Student: The target is an acetyltransferase (GNAT) domain protein from Megasphaera: MEIRQATTADIDAVEATYTELLTYEAAHGTASNWVLGLYPVRRTAELAVGEGSMFVLTEGGKLCASMILNEKQGKEYRLIPWRYVHDAKEIMVLHTLCIPPSQQRRGYGKKMVLYALEYAAAHGYKAVRIDTWFYNTAAAALYTACGFRFAGTASTKLEGVIDEEEKFFECKITG

The starting minibinder is: MMSEEEYNRRRRMRQAIIVLRQLPKLMERMRRSSSSSSDDDSSSSSSSSASLRRMLAALLAALLALLQ

Structure prediction before any mutation:
């Protein structure tokens, strides 16, 4: 098992994991509130790889999970009463954590989030922030188990969905 | 107050509309991809074309599931 920065060779596999997850959620109910064909898409992975911000978990040569680590905060982040306040360049944001259904329940989500915290400490970040759909209870439980605190909620608008409430989490980096 | 069942039905319908909106965009990408690959047939565009067809199939499957 290895977690590393993605390269362009990984993009096909990352796209396949997005498609697997979002096809499954269309049939069985959404946890992510993402929509196949809208977000995340292949272009999401291409941009993240090009910026050096995509990370993947592989096991036996198989791509099992992916996430994006960068300094980009959505507009709604300004509405949150964060406890750990720093310049934006000192705050890392975890985006687009994707574990396809075939790879779930193997602890990969926890391994990815803990890797992100170690990465943040190694690169001088002071805090890590995450947002997730209000009803994504599995993601909220995962972040809490990894040491994140709930920091607040904010409304966003995603085309075609009724409920755009997001929960926001933060973790102090004491490194 | 809206029942959980009615809430989920409305949410599935909104998602179906979003998926429908992606189909013309994907078909246009497939048309452009097909046109650009006509001169150089083996090296770069064929995996992109297969990926677009797989996405089309996935969008159609998602649409059918959401409308059930």
């Amino acid at each position: 098992m290895e977690i590393r920065q993605a390269t362009t060779a990984d993009i096909d596999a990352v796209e396949a994991t997005y498609t697997e997850l979002l096809t499954y959620e269309a049939a069985h109910g959404t946890a992510s509130n993402w929509v196949l064909g809208l977000y995340p898409v292949r272009r999401t992975a291409e941009l993240a790889v090009g910026e050096g911000s995509m990370f993947v978990l592989t096991e036996g040569g198989k791509l099992c999970a992916s996430m994006i680590l960068n300094e980009k905060q959505g507009k709604e982040y300004r509405l949150i009463p964060w406890r750990y306040v720093h310049d934006a360049k000192e705050i890392m944001v975890l985006h687009t954590l994707c574990i396809p259904p075939s790879q779930q329940r193997r602890g990969y989500g926890k391994k990815m989030v803990l890797y992100a915290l170690e990465y943040a400490a190694a690169h001088g970040y002071k805090a890590v922030r995450i947002d997730t759909w209000f009803y994504n209870t599995a993601a909220a439980a995962l972040y809490t188990a990894c040491g994140f605190r709930f920091a607040g909620t904010a409304s966003t608008k995603l085309e075609g969905v009724i409920d755009e409430e997001e929960k926001f989490f933060e973790c102090k980096i004491t490194g | 107050m809206m029942s959980e069942e009615e809430y989920n039905r409305r949410r599935r319908m909104r998602q179906a509309i979003i998926v429908l909106r992606q189909l013309p965009k994907l078909m246009e990408r497939m048309r452009r991809s097909s046109s650009s690959s006509s001169d150089d047939d083996s090296s770069s565009s064929s995996s992109s074309s297969a990926s677009l067809r797989r996405m089309l199939a996935a969008l159609l499957a998602a649409l059918l599931a959401l409308l059930q």

Tutor: All structures and effects of substitutions here are computed predictions, not measurements.

Student: How does the candidate Arg10→Tyr/Arg12→Asn fare?

Tutor: It ranks lower than the start. Neither arginine, in the binder's first helix, holds a steady contact, yet the candidate cannot be placed confidently on the target. The contacts don't explain why.

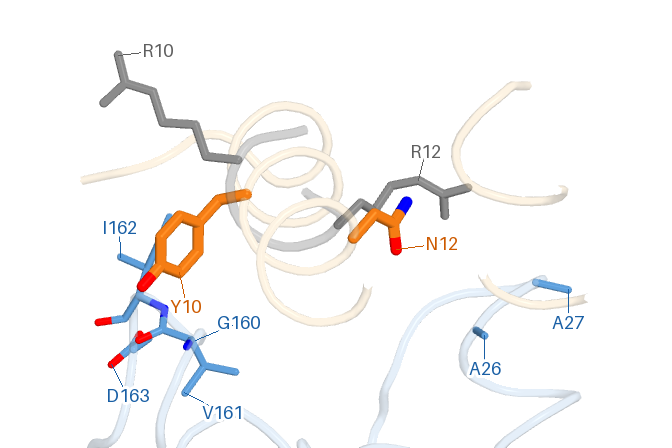
Arg10→Tyr/Arg12→Asn overlaid on the earlier pose near target Ala27 and Ile162, with old side chains gray, new ones orange and target residues blue. Throughout, dashed lines are the polar contacts of just the one model drawn; the description keeps to bonds found in a majority of the models.

Student: What about Arg11→Tyr/Arg21→Glu, in the same helix?

Tutor: That is a predicted loss. In the start, Arg11 rests against target Thr30, while Arg21 has no regular partner. The candidate has no reliable pose, and either substitution could be responsible.

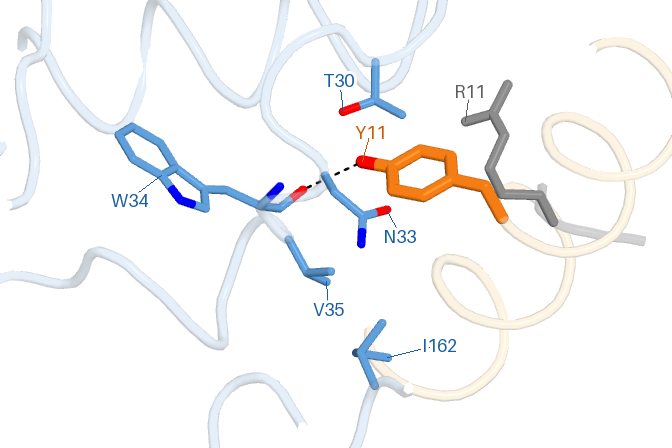
Arg11→Tyr near target Thr30, Asn33 and Val35.

Student: And Ala58→Pro, in the second helix?

Tutor: It is predicted to be harmful. Ala58 grazes target Thr19, Thr23 and Leu36, and with proline the placement becomes uncertain. Proline lacks the backbone NH that a helix uses for hydrogen bonding, so it probably distorts this stretch.

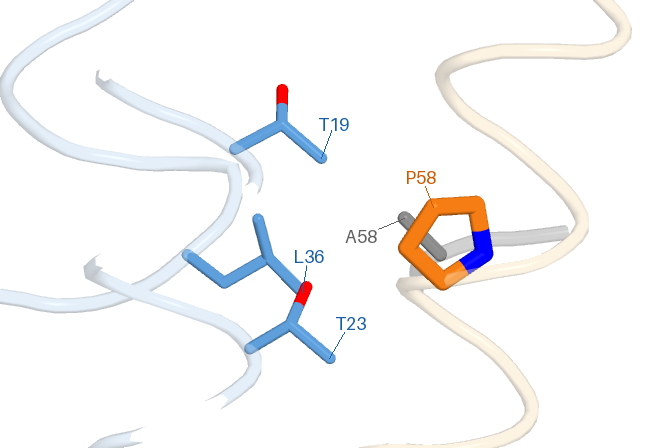
Ala58→Pro beside target Thr19, Thr23 and Leu36.

Student: What does Ser51→Arg do in that helix?

Tutor: It ranks higher and becomes the running best. Serine hardly reaches target Glu15, whereas the long, positive arginine forms a salt bridge with it. That apparently outweighs lying against the like-charged target Arg42. Binder Met55 also moves from target Leu36 to Glu15.

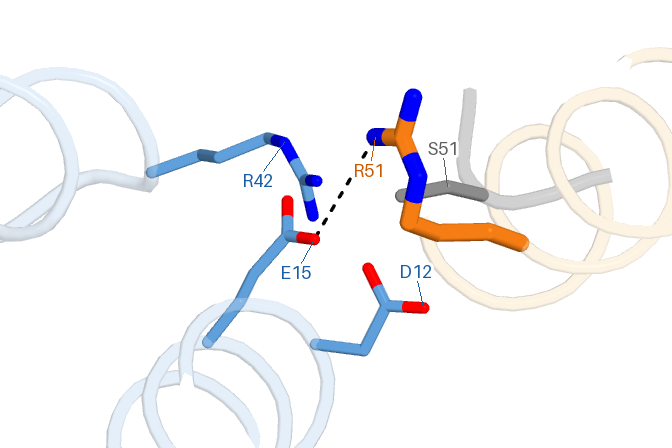
Ser51→Arg with target Asp12, Glu15 and Arg42.

Student: How about Glu4→Lys/Ser42→Gly?

Tutor: This pair ranks lower. Early in the first helix, Lys4 lies against target Trp133 and Tyr135, where Glu4 has no lasting contact. Binder loop position 42 stays unengaged either way. The added contacts leave the loss unexplained.

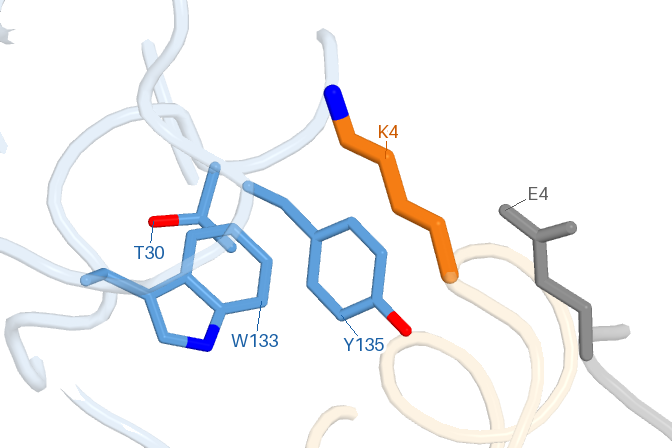
Glu4→Lys near target Trp133 and Tyr135, with the old binder overlaid on the new pose.

Student: And Val19→Ser/Leu59→Asn, one in each helix?

Tutor: The predicted loss is large. In the running best, Val19 brushes target Val35 and Leu36, and Leu59 sits against Leu36. The candidate has no dependable pose. Small polar groups plausibly suit this hydrophobic patch poorly, though the two effects cannot be separated.

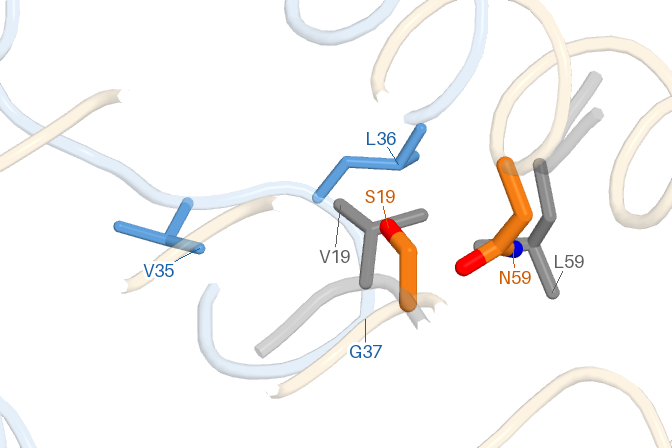
Val19→Ser/Leu59→Asn beside target Val35, Leu36 and Gly37.

Student: What happens with Arg14→Trp/Arg51→His?

Tutor: It is predicted to be harmful. In the first helix, Trp14 leans on target Ile162, which Arg14 only skims, but the binder shifts and its Ile18 loses that residue. His51 hydrogen-bonds to target Glu15 in place of the salt bridge. Either the added bulk or the lost charge may matter.

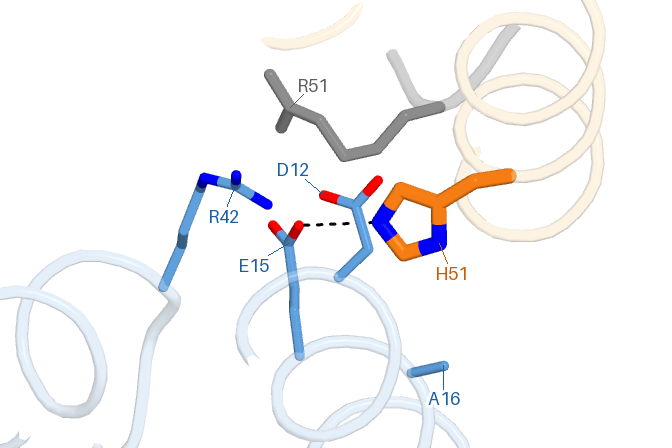
Arg51→His among target Asp12, Glu15, Ala16 and Arg42.

Student: What of Asn8→Glu/Gln15→Asn, in the first helix?

Tutor: A predicted gain, and both are carried forward. Position 8 goes from no steady contact to lightly touching target Gly29, while Asn15 meets target Val35 just as glutamine does. Such small differences offer no clear explanation.

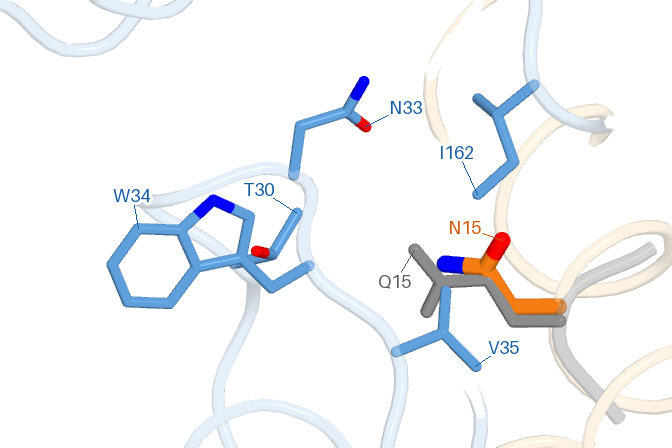
Gln15→Asn near target Asn33, Trp34 and Val35.

Student: How does Gln22→Ser/Ala58→Leu compare?

Tutor: It ranks far lower. Gln22, in the first helix, lies against target Gly37, and Ala58 sits close to target Thr19, Thr23 and Leu36. Serine may be too short or leucine too bulky, but the new placement is too uncertain to tell.

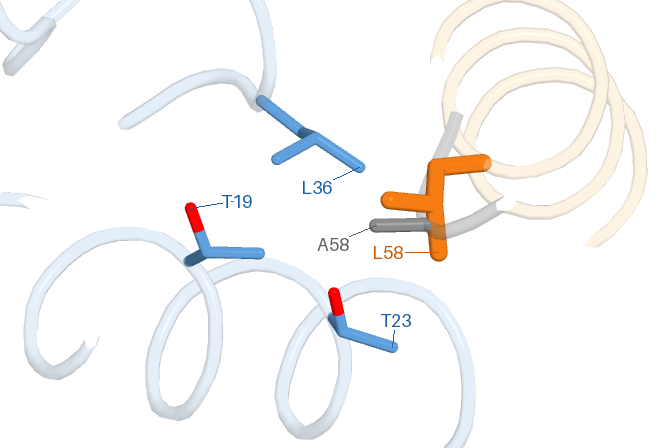
Ala58→Leu beside target Thr19, Thr23 and Leu36.

Student: And Val19→Ile/Leu59→Tyr?

Tutor: This is predicted to be helpful and becomes the running best. Ile19 settles onto target Leu36, which valine only brushes. Tyr59 keeps leucine's contact with Leu36 and adds target Thr19. The larger side chains seem to cover this patch better, although neither is isolated. Binder Arg29 also gains a salt bridge to target Glu15, while binder Ile18 leaves target Val161 and Ile162.

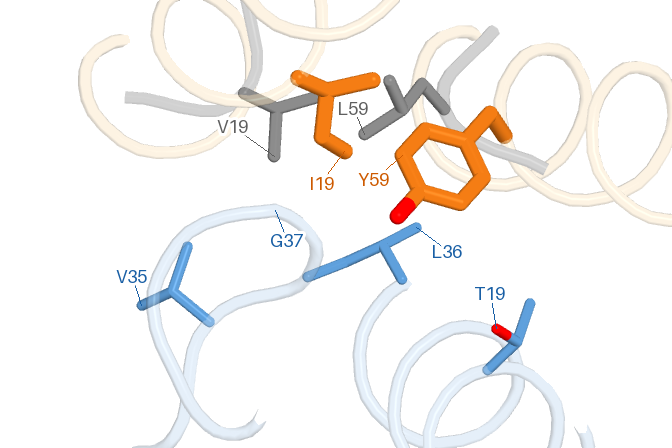
Val19→Ile/Leu59→Tyr with target Thr19, Val35 and Leu36.

Student: What about Gln22→Arg/Tyr59→Phe/Ala62→Glu?

Tutor: It brings a large predicted loss. Beforehand, these positions touch target Gly37, Thr19 with Leu36, and Thr23, respectively; afterwards, no trustworthy pose emerges. Long charged side chains may fit badly at 22 or at second-helix position 62, or the tyrosine hydroxyl may be missed.

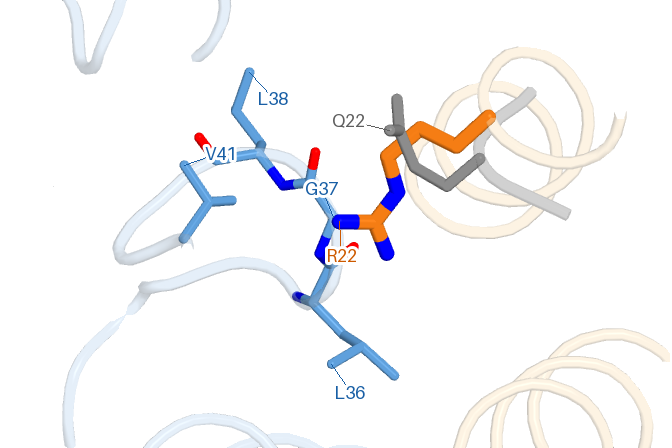
Gln22→Arg overlaid on the earlier pose near target Leu36, Gly37 and Leu38.

Student: And Tyr59→Asn alone?

Tutor: That ranks far lower. Asparagine still touches target Leu36 but loses target Thr19, suggesting that this position needs a side chain large enough to span both.

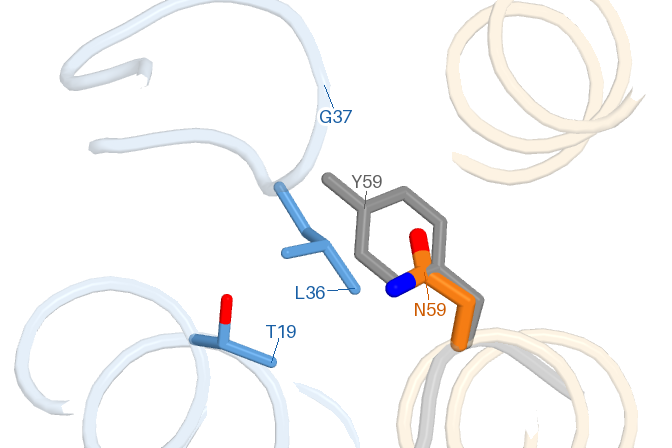
Tyr59→Asn beside target Thr19, Leu36 and Gly37.

Student: How does Glu4→Lys/Arg11→Gln/Ser42→Gly fare?

Tutor: It ranks higher, so all three join the running best. Unlike Glu4, Lys4 rests on target Trp133 and Tyr135 and hydrogen-bonds to the target's Thr30 backbone. Position 11 gives up a faint Thr30 contact, and 42 remains unengaged. Binder Met2 and Tyr7 gain hydrogen bonds to target Tyr135 and Asn33, respectively. Given the earlier loss with Glu4→Lys/Ser42→Gly, Gln11 may let this end settle, but other positions have changed since then too.

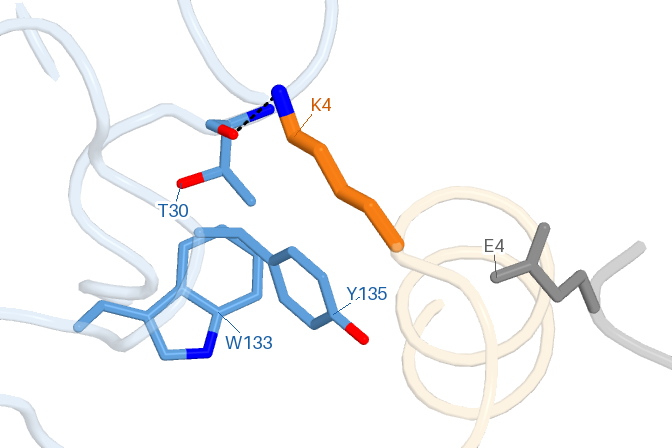
Glu4→Lys near target Thr30, Trp133 and Tyr135, with the old binder overlaid on the new pose.

Student: What about Tyr7→Gln/Asn15→Asp, in the first helix?

Tutor: It is predicted to be very harmful. Gln7 loses tyrosine's contacts with target Asn33, Trp133 and Asp163, and binder Met2 and Lys4 lose their hydrogen bonds. Asp15 still meets target Val35. Tyr7 may anchor this end, though a charge beside hydrophobic Val35 could also hurt.

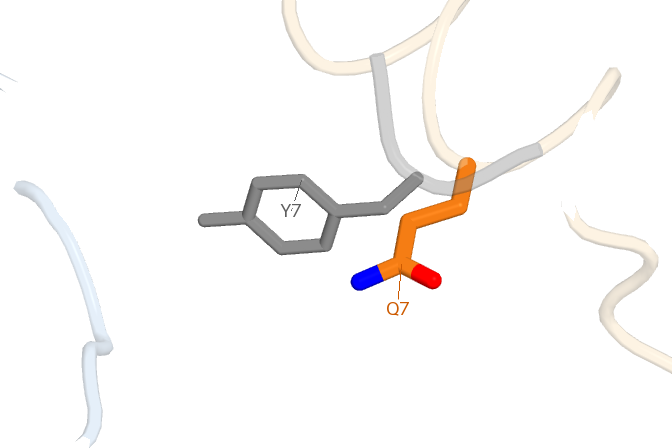
Tyr7→Gln, with the old binder overlaid on the new pose and no target residue near enough to draw.

Student: And Tyr59→His?

Tutor: A large predicted loss. Tyrosine now spans target Thr19, Leu36 and Gly37, while histidine keeps only Leu36, probably because its ring is smaller. Farther away, binder Lys4 and Tyr7 also lose contacts.

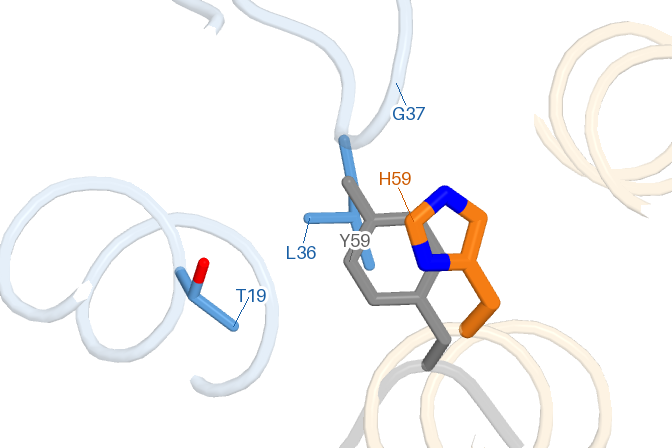
Tyr59→His beside target Thr19, Leu36 and Gly37.

Student: What does Tyr7→Phe/Ala65→Gly do?

Tutor: It ranks far lower. Phe7 stays against target Asn33 and Trp133 but, lacking the hydroxyl, loses the hydrogen bonds to Asn33 and the target's Asp163 backbone. Position 65 trades contact with target Ala27 for a light touch on Ala26, and glycine may loosen the second helix. Both could contribute.

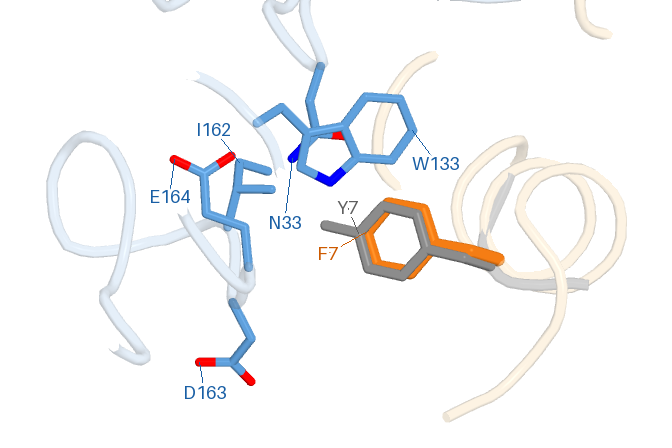
Tyr7→Phe among target Asn33, Trp133 and Asp163.

Student: How about Met2→Pro/Tyr59→His?

Tutor: It is predicted to be harmful. Pro2, in the binder's opening loop, preserves the backbone hydrogen bond to target Tyr135, while His59 again holds only target Leu36. The loss is smaller than with histidine alone, so proline may compensate in a way the contacts don't show.

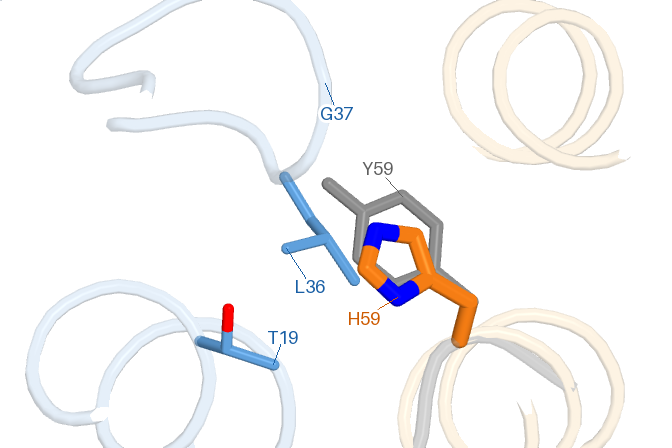
Tyr59→His with target Thr19, Leu36 and Gly37.

Student: And Met1→Val/Lys4→Asn/Arg51→Asp?

Tutor: This candidate ranks lower. All three positions disengage: 1 from target Phe134, Tyr135 and Glu165; 4 from target Thr30, Trp133 and Tyr135; and 51 from salt bridges with target Asp12 and Glu15. Those acids likely repel aspartate, though its share of the loss is unknown.

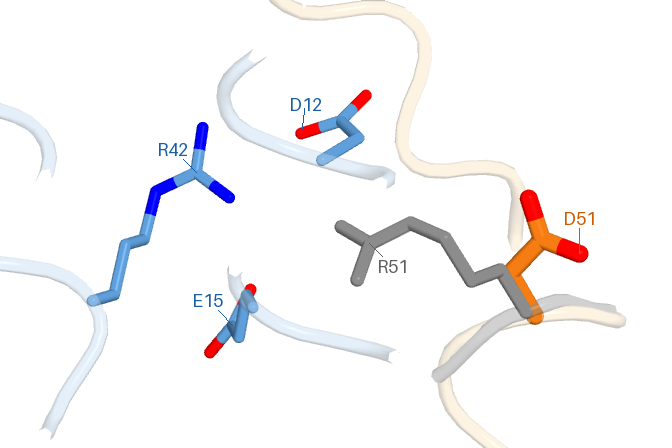
Arg51→Asp near target Asp12, Glu15 and Arg42.

Student: Which design is best overall?

Tutor: The one carrying Glu4→Lys/Asn8→Glu/Arg11→Gln/Gln15→Asn/Val19→Ile/Ser42→Gly/Ser51→Arg/Leu59→Tyr. It ranks far higher than the start and has a confidently predicted interface: MMSKEEYERRQRMRNAIIILRQLPKLMERMRRSSSSSSDDDGSSSSSSSARLRRMLAAYLAALLALLQ

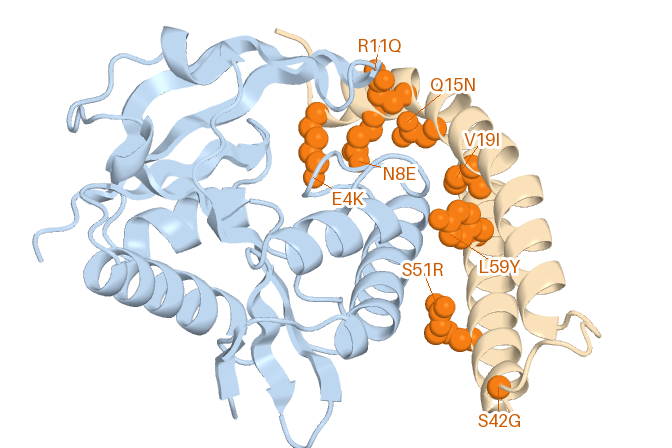
The final complex, with the target pale blue, the binder pale orange and side chains that differ from the start as orange spheres.

Student: What does this target want from a binder?

Tutor: The predictions favor hydrophobic cover over the target loop from Val35 to Leu38, supplied by binder Ile18, Ile19 and Tyr59, with Gln22 hydrogen-bonding to the target's Gly37 backbone. Tyr59, which also reaches target Thr19, has the clearest support, since asparagine and histidine each rank far lower.

They also favor a long positive side chain facing target Asp12 and Glu15, as Arg51 provides. Around target Asn33, Trp133 and Tyr135, they favor binder Tyr7, with its ring and hydroxyl, alongside Met1 and Lys4. That evidence comes from combined substitutions, however, and Lys4 appears in both a gain and a loss.

Small, helix-friendly alanines at binder positions 58, 62 and 65 seem to suit the close approach to target Thr23 and Ala27. The predictions argue against proline at 58 and smaller polar residues at 59 and, less directly, against an acid at 51, bulk at 58 or 62, and glycine at 65.